Binder mutations against a Brevundimonas DUF6950 protein

The target is a DUF6950 domain-containing protein from Brevundimonas.

Target sequence: MHPMLKRAAATQACMDRFAFKPVEPGVRDCRDLGAHNLHHMGRSAKLLNGWKGKTWASALRYIRKQGCTDLPALIDKMGLERIPPAAALPGDLIGLPTESEGFGCSLAVALDNGRALALNPATGLIEPVTPKAFVAAWRV

Starting binder sequence: MNYTFDQNQDRIDVFIGILEIFKKYGVDVSDIIKESKEAAENATTVEEAREISEKLSKIIKKILKEYE

Co-folded model of the target and the binder:
Amino acid sequence: MHPMLKRAAATQACMDRFAFKPVEPGVRDCRDLGAHNLHHMGRSAKLLNGWKGKTWASALRYIRKQGCTDLPALIDKMGLERIPPAAALPGDLIGLPTESEGFGCSLAVALDNGRALALNPATGLIEPVTPKAFVAAWRV
Amino acid sequence: MNYTFDQNQDRIDVFIGILEIFKKYGVDVSDIIKESKEAAENATTVEEAREISEKLSKIIKKILKEYE
Repeated sequence: MHPMLKRAAATQACMDRFAFKPVEPGVRDCRDLGAHNLHHMGRSAKLLNGWKGKTWASALRYIRKQGCTDLPALIDKMGLERIPPAAALPGDLIGLPTESEGFGCSLAVALDNGRALALNPATGLIEPVTPKAFVAAWRV
Repeated sequence: MNYTFDQNQDRIDVFIGILEIFKKYGVDVSDIIKESKEAAENATTVEEAREISEKLSKIIKKILKEYE
């Protein structure tokens, strides 16, 4: 399968599972979204899946236990290469600005045309958004 | 799944974007894209929008199976 078709398949799988559903830590959250995308991209999500808690505080404790200051550092530790956010392809990971203290970003999955599947803070849902600012991006 | 009208329209837009990727890489989907854009533009009820979004989802899955 051409790599871009695989990327398209991953974004559809993420849309099917997560689009327009509320975020809840440990039940349906941006870690689940990122892990699901990595699975469909054929990459290991082991480090993300190691967190088993049900609260944002336990997610932060898990990140720190891995020797990481924040979520971007945890993604770096997974071995994914940083890329310019403008270079993101469908299925790459995006870190968006977040008001959640200590996380460093809100994890999202790149779509086409500058969109990302992400938590929309205005609605509390994971949905397609057009970000205006970025913290980081990673090649998957 | 019970998406609203606008949510179905957002799904349609994303799925058309996936079909544009397929087209760029040589999959014959130009007619599907054109028909789906027109159908989405003309849809006025949640039922109409849901039918389009679900049809596109199935078409994408069918195409992907052919390239596994």

All structures and binding effects here are predicted, not measured, and may be mistaken.

Trial 1. With p.Gln7Ile, in the binder's first helix, predicted binding is weaker than for the starting parent sequence. Both side chains rest against target Phe20, but binder Asp10 loses contact with that ring and binder Tyr67 leaves target Leu5. A more hydrophobic side chain does not automatically suit an aromatic neighbor.

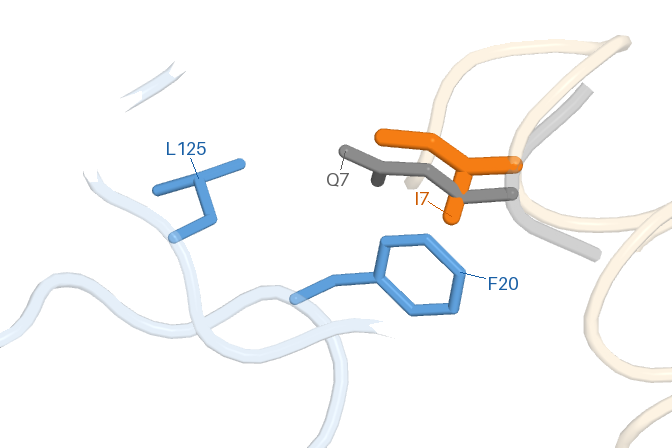
Mutation p.Gln7Ile, with the old side chain gray, the new one orange, and target Phe20 and Leu125 blue. Each close-up shows one of several predicted models, with close polar atoms joined by dashes; only those that persist from model to model count as bonds in the text.

Trial 2. The pair p.Tyr3Phe/p.Gly17Ser ranks higher and becomes the parent sequence. In the binder's opening loop, position 3 sheds its hydroxyl but keeps a ring against target Phe20. Ser17, in helix 1, only grazes target Asp112 and Asn113. The contacts offer no clear explanation, though serine may steady the helix better than flexible glycine.

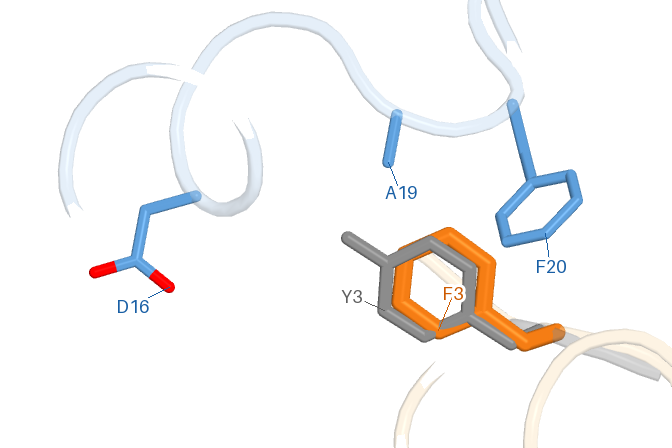
Mutation p.Tyr3Phe with target Asp16, Ala19 and Phe20.

Trial 3. In this new background, p.Gln7Ile scores far below the parent sequence. Isoleucine again meets target Phe20, and now binder Phe3 loses the ring. The branched side chain may disturb how its neighbors gather there.

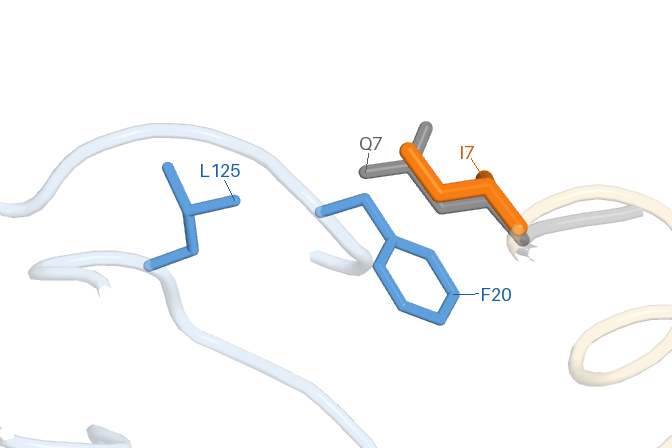
Mutation p.Gln7Ile with target Phe20 and Leu125.

Trial 4. The modelled interaction gets much weaker with p.Val14Tyr/p.Ile18Leu, both in helix 1. Tyr14 hydrogen-bonds to target Thr11 and the Gln12 backbone but gives up valine's contact with Pro128. Leu18 reaches target Ala8, while binder Ile21 and Phe22 lose it. The bulky tyrosine may shift the helix, although the two effects cannot be separated.

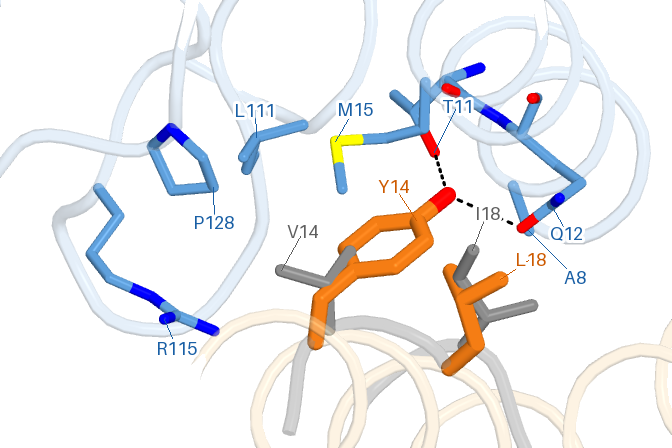
Mutations p.Val14Tyr/p.Ile18Leu with target Ala8, Thr11, Gln12, Met15 and Pro128.

Trial 5. Also in helix 1, p.Arg11Trp is expected to reduce affinity greatly. Arginine lies against target Phe20, and tryptophan adds Met15 and Ala19. Farther along, however, binder Phe15 parts from target Gln12 and binder Ile21 from target Asp112. Accommodating the rigid indole may cost more than its contacts return.

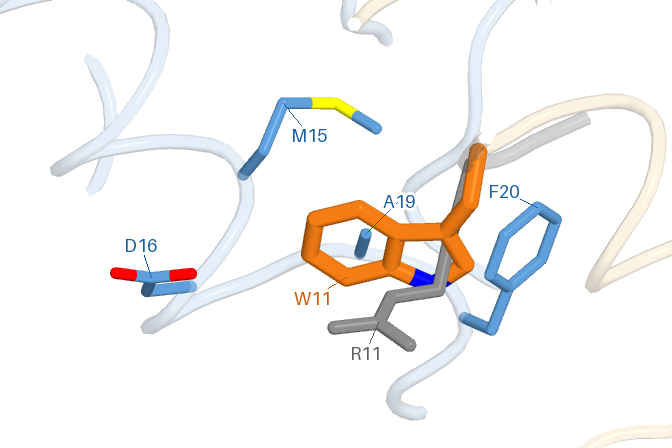
Mutation p.Arg11Trp with target Met15, Ala19 and Phe20.

Trial 6. The helix 1 combination p.Asp10Tyr/p.Ile21Met ranks much lower. Tyr10 extends beyond target Phe20 to Arg115 and Pro128, while binder Val14 loses that proline. Met21 keeps target Met4 and Ala8 but exchanges Asp112 for Pro90. Either the ring's bulk or methionine's flexibility could be responsible.

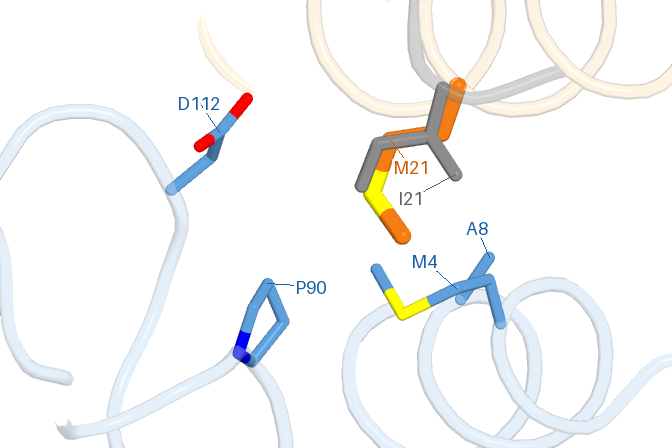
Mutation p.Ile21Met with target Met4, Ala8, Pro90 and Asp112.

Trial 7. Predicted binding is much weaker with p.Gln7Thr. Threonine touches target Phe20 as glutamine does, and no other contact changes, so the contacts leave this result unexplained. Polarity alone seems insufficient at this position.

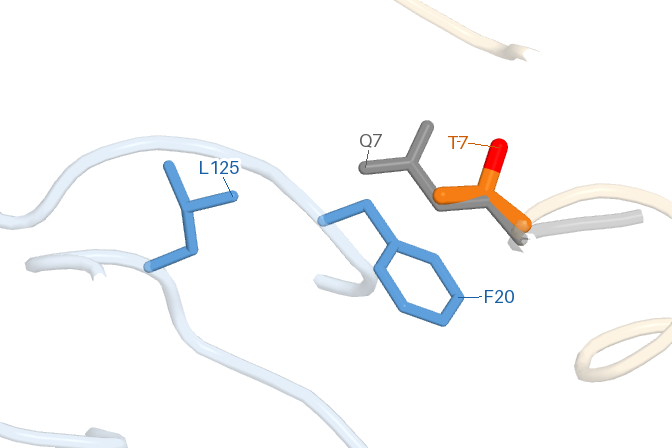
Mutation p.Gln7Thr with target Phe20 and Leu125.

Trial 8. The variant p.Arg11Gly/p.Val14Glu scores far below the parent sequence. Glycine removes most of position 11's contact with target Phe20 and may loosen the helix. Glu14 forms a salt bridge with target Arg115, but loses Leu111 and puts a charge beside nonpolar Met15 and Pro128. These costs plausibly outweigh the new ion pair.

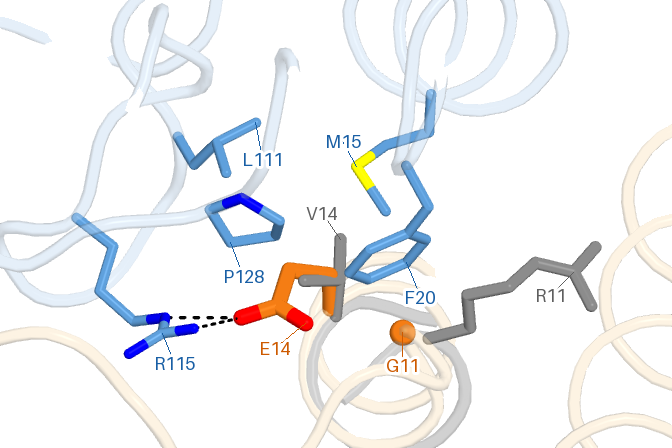
Mutations p.Arg11Gly/p.Val14Glu with target Met15, Phe20, Leu111, Arg115 and Pro128.

Trial 9. With p.Phe15Ser/p.Leu64Ile, in helices 1 and 3, predicted binding is much stronger, and this becomes the parent sequence. Where phenylalanine leaned on target Gln12, Ser15 hydrogen-bonds to it, taking over from binder Ser57. Ile64 retains target Ala9, while binder Ile18 gains target Ala8 and binder Val27 gains target Leu5. A small hydroxyl side chain may suit the glutamine's amide and let the helices settle closer, but neither mutation is tested alone.

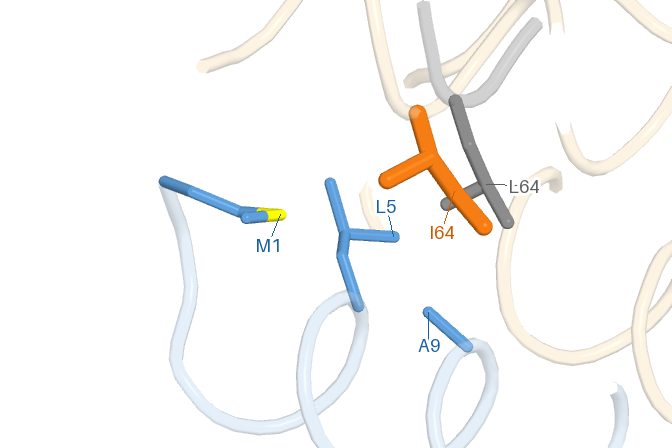
Mutation p.Leu64Ile with target Met1, Leu5 and Ala9.

Trial 10. In the same two helices, p.Phe22Leu/p.Ile64Phe ranks much lower. Binder Phe22 covers target Leu5 and Ala8, whereas leucine scarcely reaches Leu5. Phe64 spreads over target Met1, Leu5, Ala8 and Ala9. A ring supplied from helix 3 apparently cannot stand in for the one on helix 1, or may itself crowd the patch.

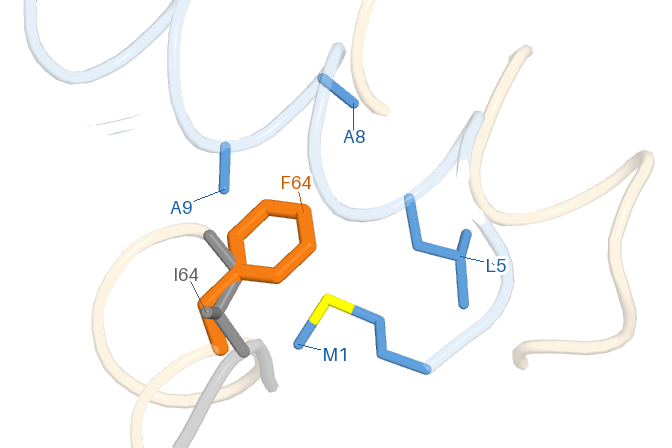
Mutation p.Ile64Phe with target Met1, Leu5, Ala8 and Ala9.

Trial 11. Together, p.Ile21Asn/p.Tyr67Met are expected to reduce affinity sharply. Asn21 hydrogen-bonds to target Asp112 but abandons isoleucine's nonpolar contacts with Met4 and Ala8. Met67, at the end of helix 3, keeps tyrosine's partners, target Met1 and Leu5. Lost hydrophobic burial at position 21 is a plausible cause, though not an isolated one.

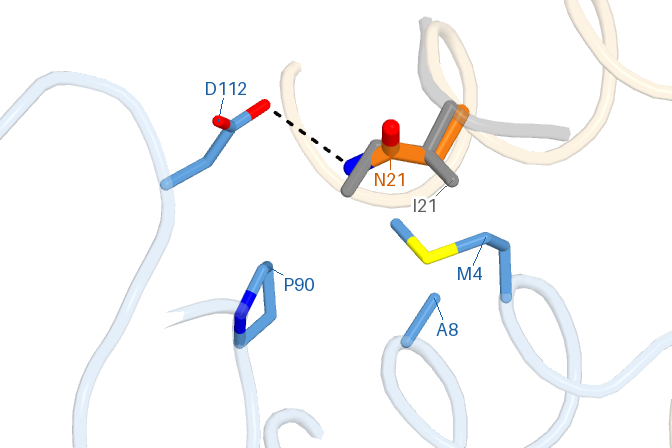
Mutation p.Ile21Asn with target Met4, Ala8, Pro90 and Asp112.

Trial 12. With p.Gln7Leu/p.Tyr25Leu, at opposite ends of helix 1, the modelled interaction gets much weaker. Leu7 stays on target Phe20, and Leu25 adds target Leu5 to His2 and Met4. The cost may lie elsewhere: binder Phe3 leaves target Phe20, binder Ile18 leaves target Ala8, and binder Ser15 loses its hydrogen bond.

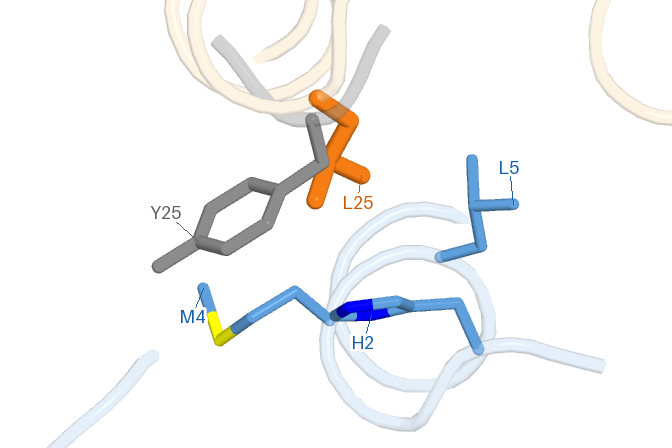
Mutation p.Tyr25Leu with target His2, Met4 and Leu5.

Trial 13. The single mutation p.Gln7Met scores below the parent sequence. Methionine keeps target Phe20, but despite gains nearby, the links from binder Ser15 to target Gln12 and binder Ile18 to target Ala8 disappear again. Glutamine's combination of a slender stem and a polar tip may be what each replacement lacks.

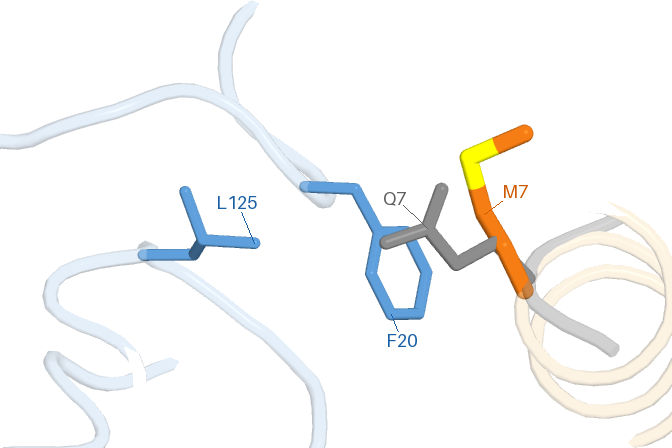
Mutation p.Gln7Met with target Phe20 and Leu125.

Trial 14. In helix 1, p.Asp10Glu is expected to enhance affinity, and it joins the parent sequence. One extra methylene lets the side chain reach target Pro128 while keeping Phe20. That reach, without tyrosine's bulk, seems to outweigh having the like charge of target Glu127 nearby.

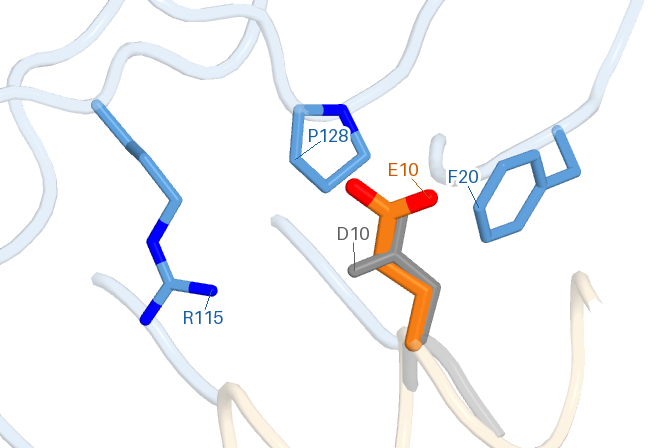
Mutation p.Asp10Glu with target Phe20, Arg115 and Pro128.

Trial 15. The pair p.Ile18Leu/p.Tyr67Phe ranks lower. Leu18 keeps target Ala8 and Gln12 and adds Thr11, while Phe67 remains on target Met1 and Leu5. These contacts do not account for the decline, which could reflect leucine's different branching or the missing hydroxyl.

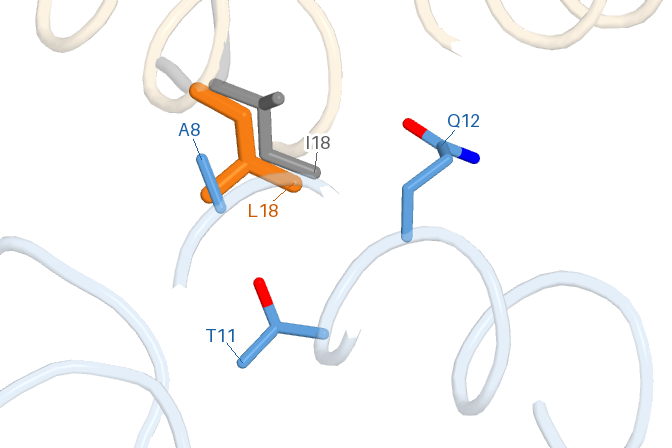
Mutation p.Ile18Leu with target Ala8, Thr11 and Gln12.

Trial 16. Predicted binding is weaker with p.Ile18Ser. Isoleucine fills the space against target Ala8 and Gln12, whereas serine only brushes Ala8 and Thr11. Binder Ile64 also loses target Leu5. Unlike Ser15, this serine makes no hydrogen bond to the target, which probably leaves the lost packing uncompensated.

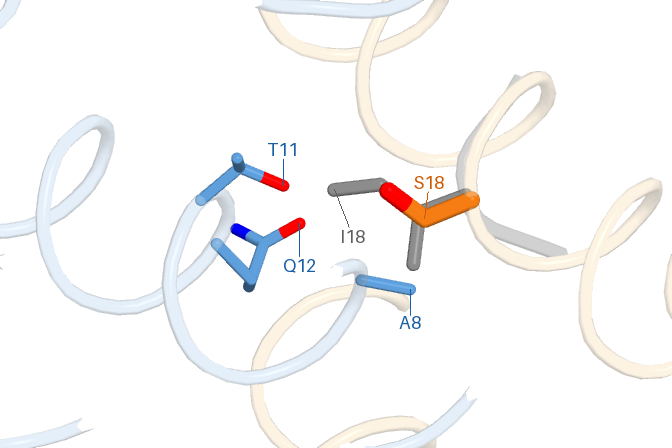
Mutation p.Ile18Ser with target Ala8, Thr11 and Gln12.

Trial 17. In helices 1 and 3, p.Arg11Lys/p.Ile60Val scores about level with the parent sequence, which is retained. Lys11 still lies along target Phe20, and Val60 still meets target Gln12. Both mutations preserve the side chain's general character, which may be why they are tolerated together.

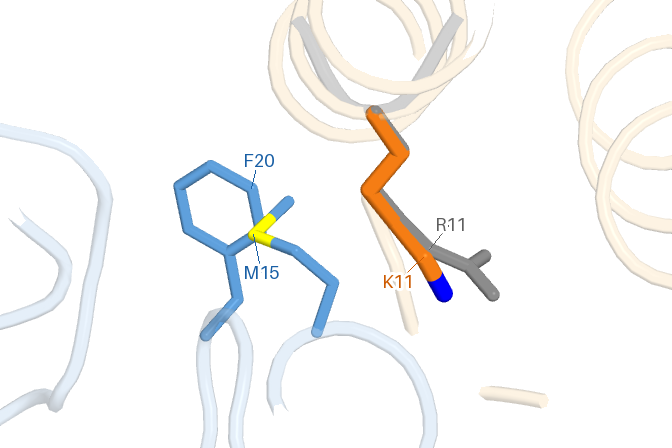
Mutation p.Arg11Lys with target Met15 and Phe20.

The best design overall comes from trial 14. It carries p.Tyr3Phe/p.Asp10Glu/p.Phe15Ser/p.Gly17Ser/p.Leu64Ile, ranks far higher than the start, and has a confidently predicted interface.

Final binder sequence: MNFTFDQNQERIDVSISILEIFKKYGVDVSDIIKESKEAAENATTVEEAREISEKLSKIIKKIIKEYE

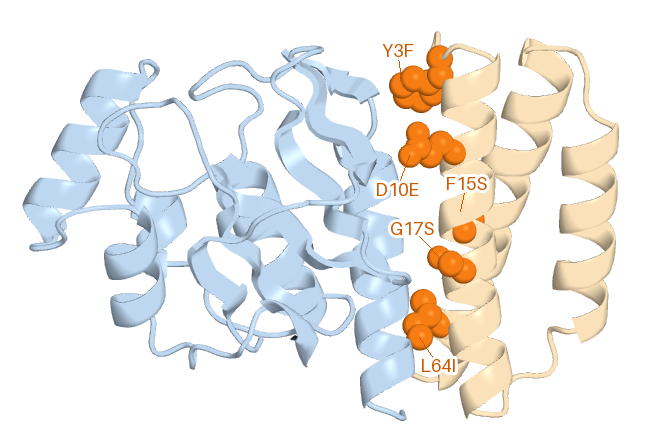
The whole final complex, with the target pale blue, the binder pale orange, and side chains that differ from the start as orange spheres.

The predictions favor a binder that surrounds target Phe20 with a ring at position 3, glutamine at 7, glutamate at 10 and a long, flexible, basic side chain at 11. In the middle of the interface, they favor compact, nonpolar Val14 against target Met15, small, hydrogen-bonding Ser15 at target Gln12, and hydrophobic Ile18 over target Ala8. Binder Asp13 and Lys61 supply opposite charges for target Arg115 and Asp16. The target's largely nonpolar amino-terminal patch, from Met1 to Ala9, is best covered by aliphatic side chains at binder positions 21, 27 and 64 and rings at 22, 25 and 67. Several of these preferences rest on paired mutations and remain tentative.

The predictions disfavor replacing binder Gln7, placing tryptophan at 11 or shrinking 18 to serine. Less directly, they argue against bulk or charge at 14, a polar residue at 21, and moving the ring from 22 to 64. They tend not to reward a new hydrogen bond or salt bridge that comes at the expense of existing nonpolar packing.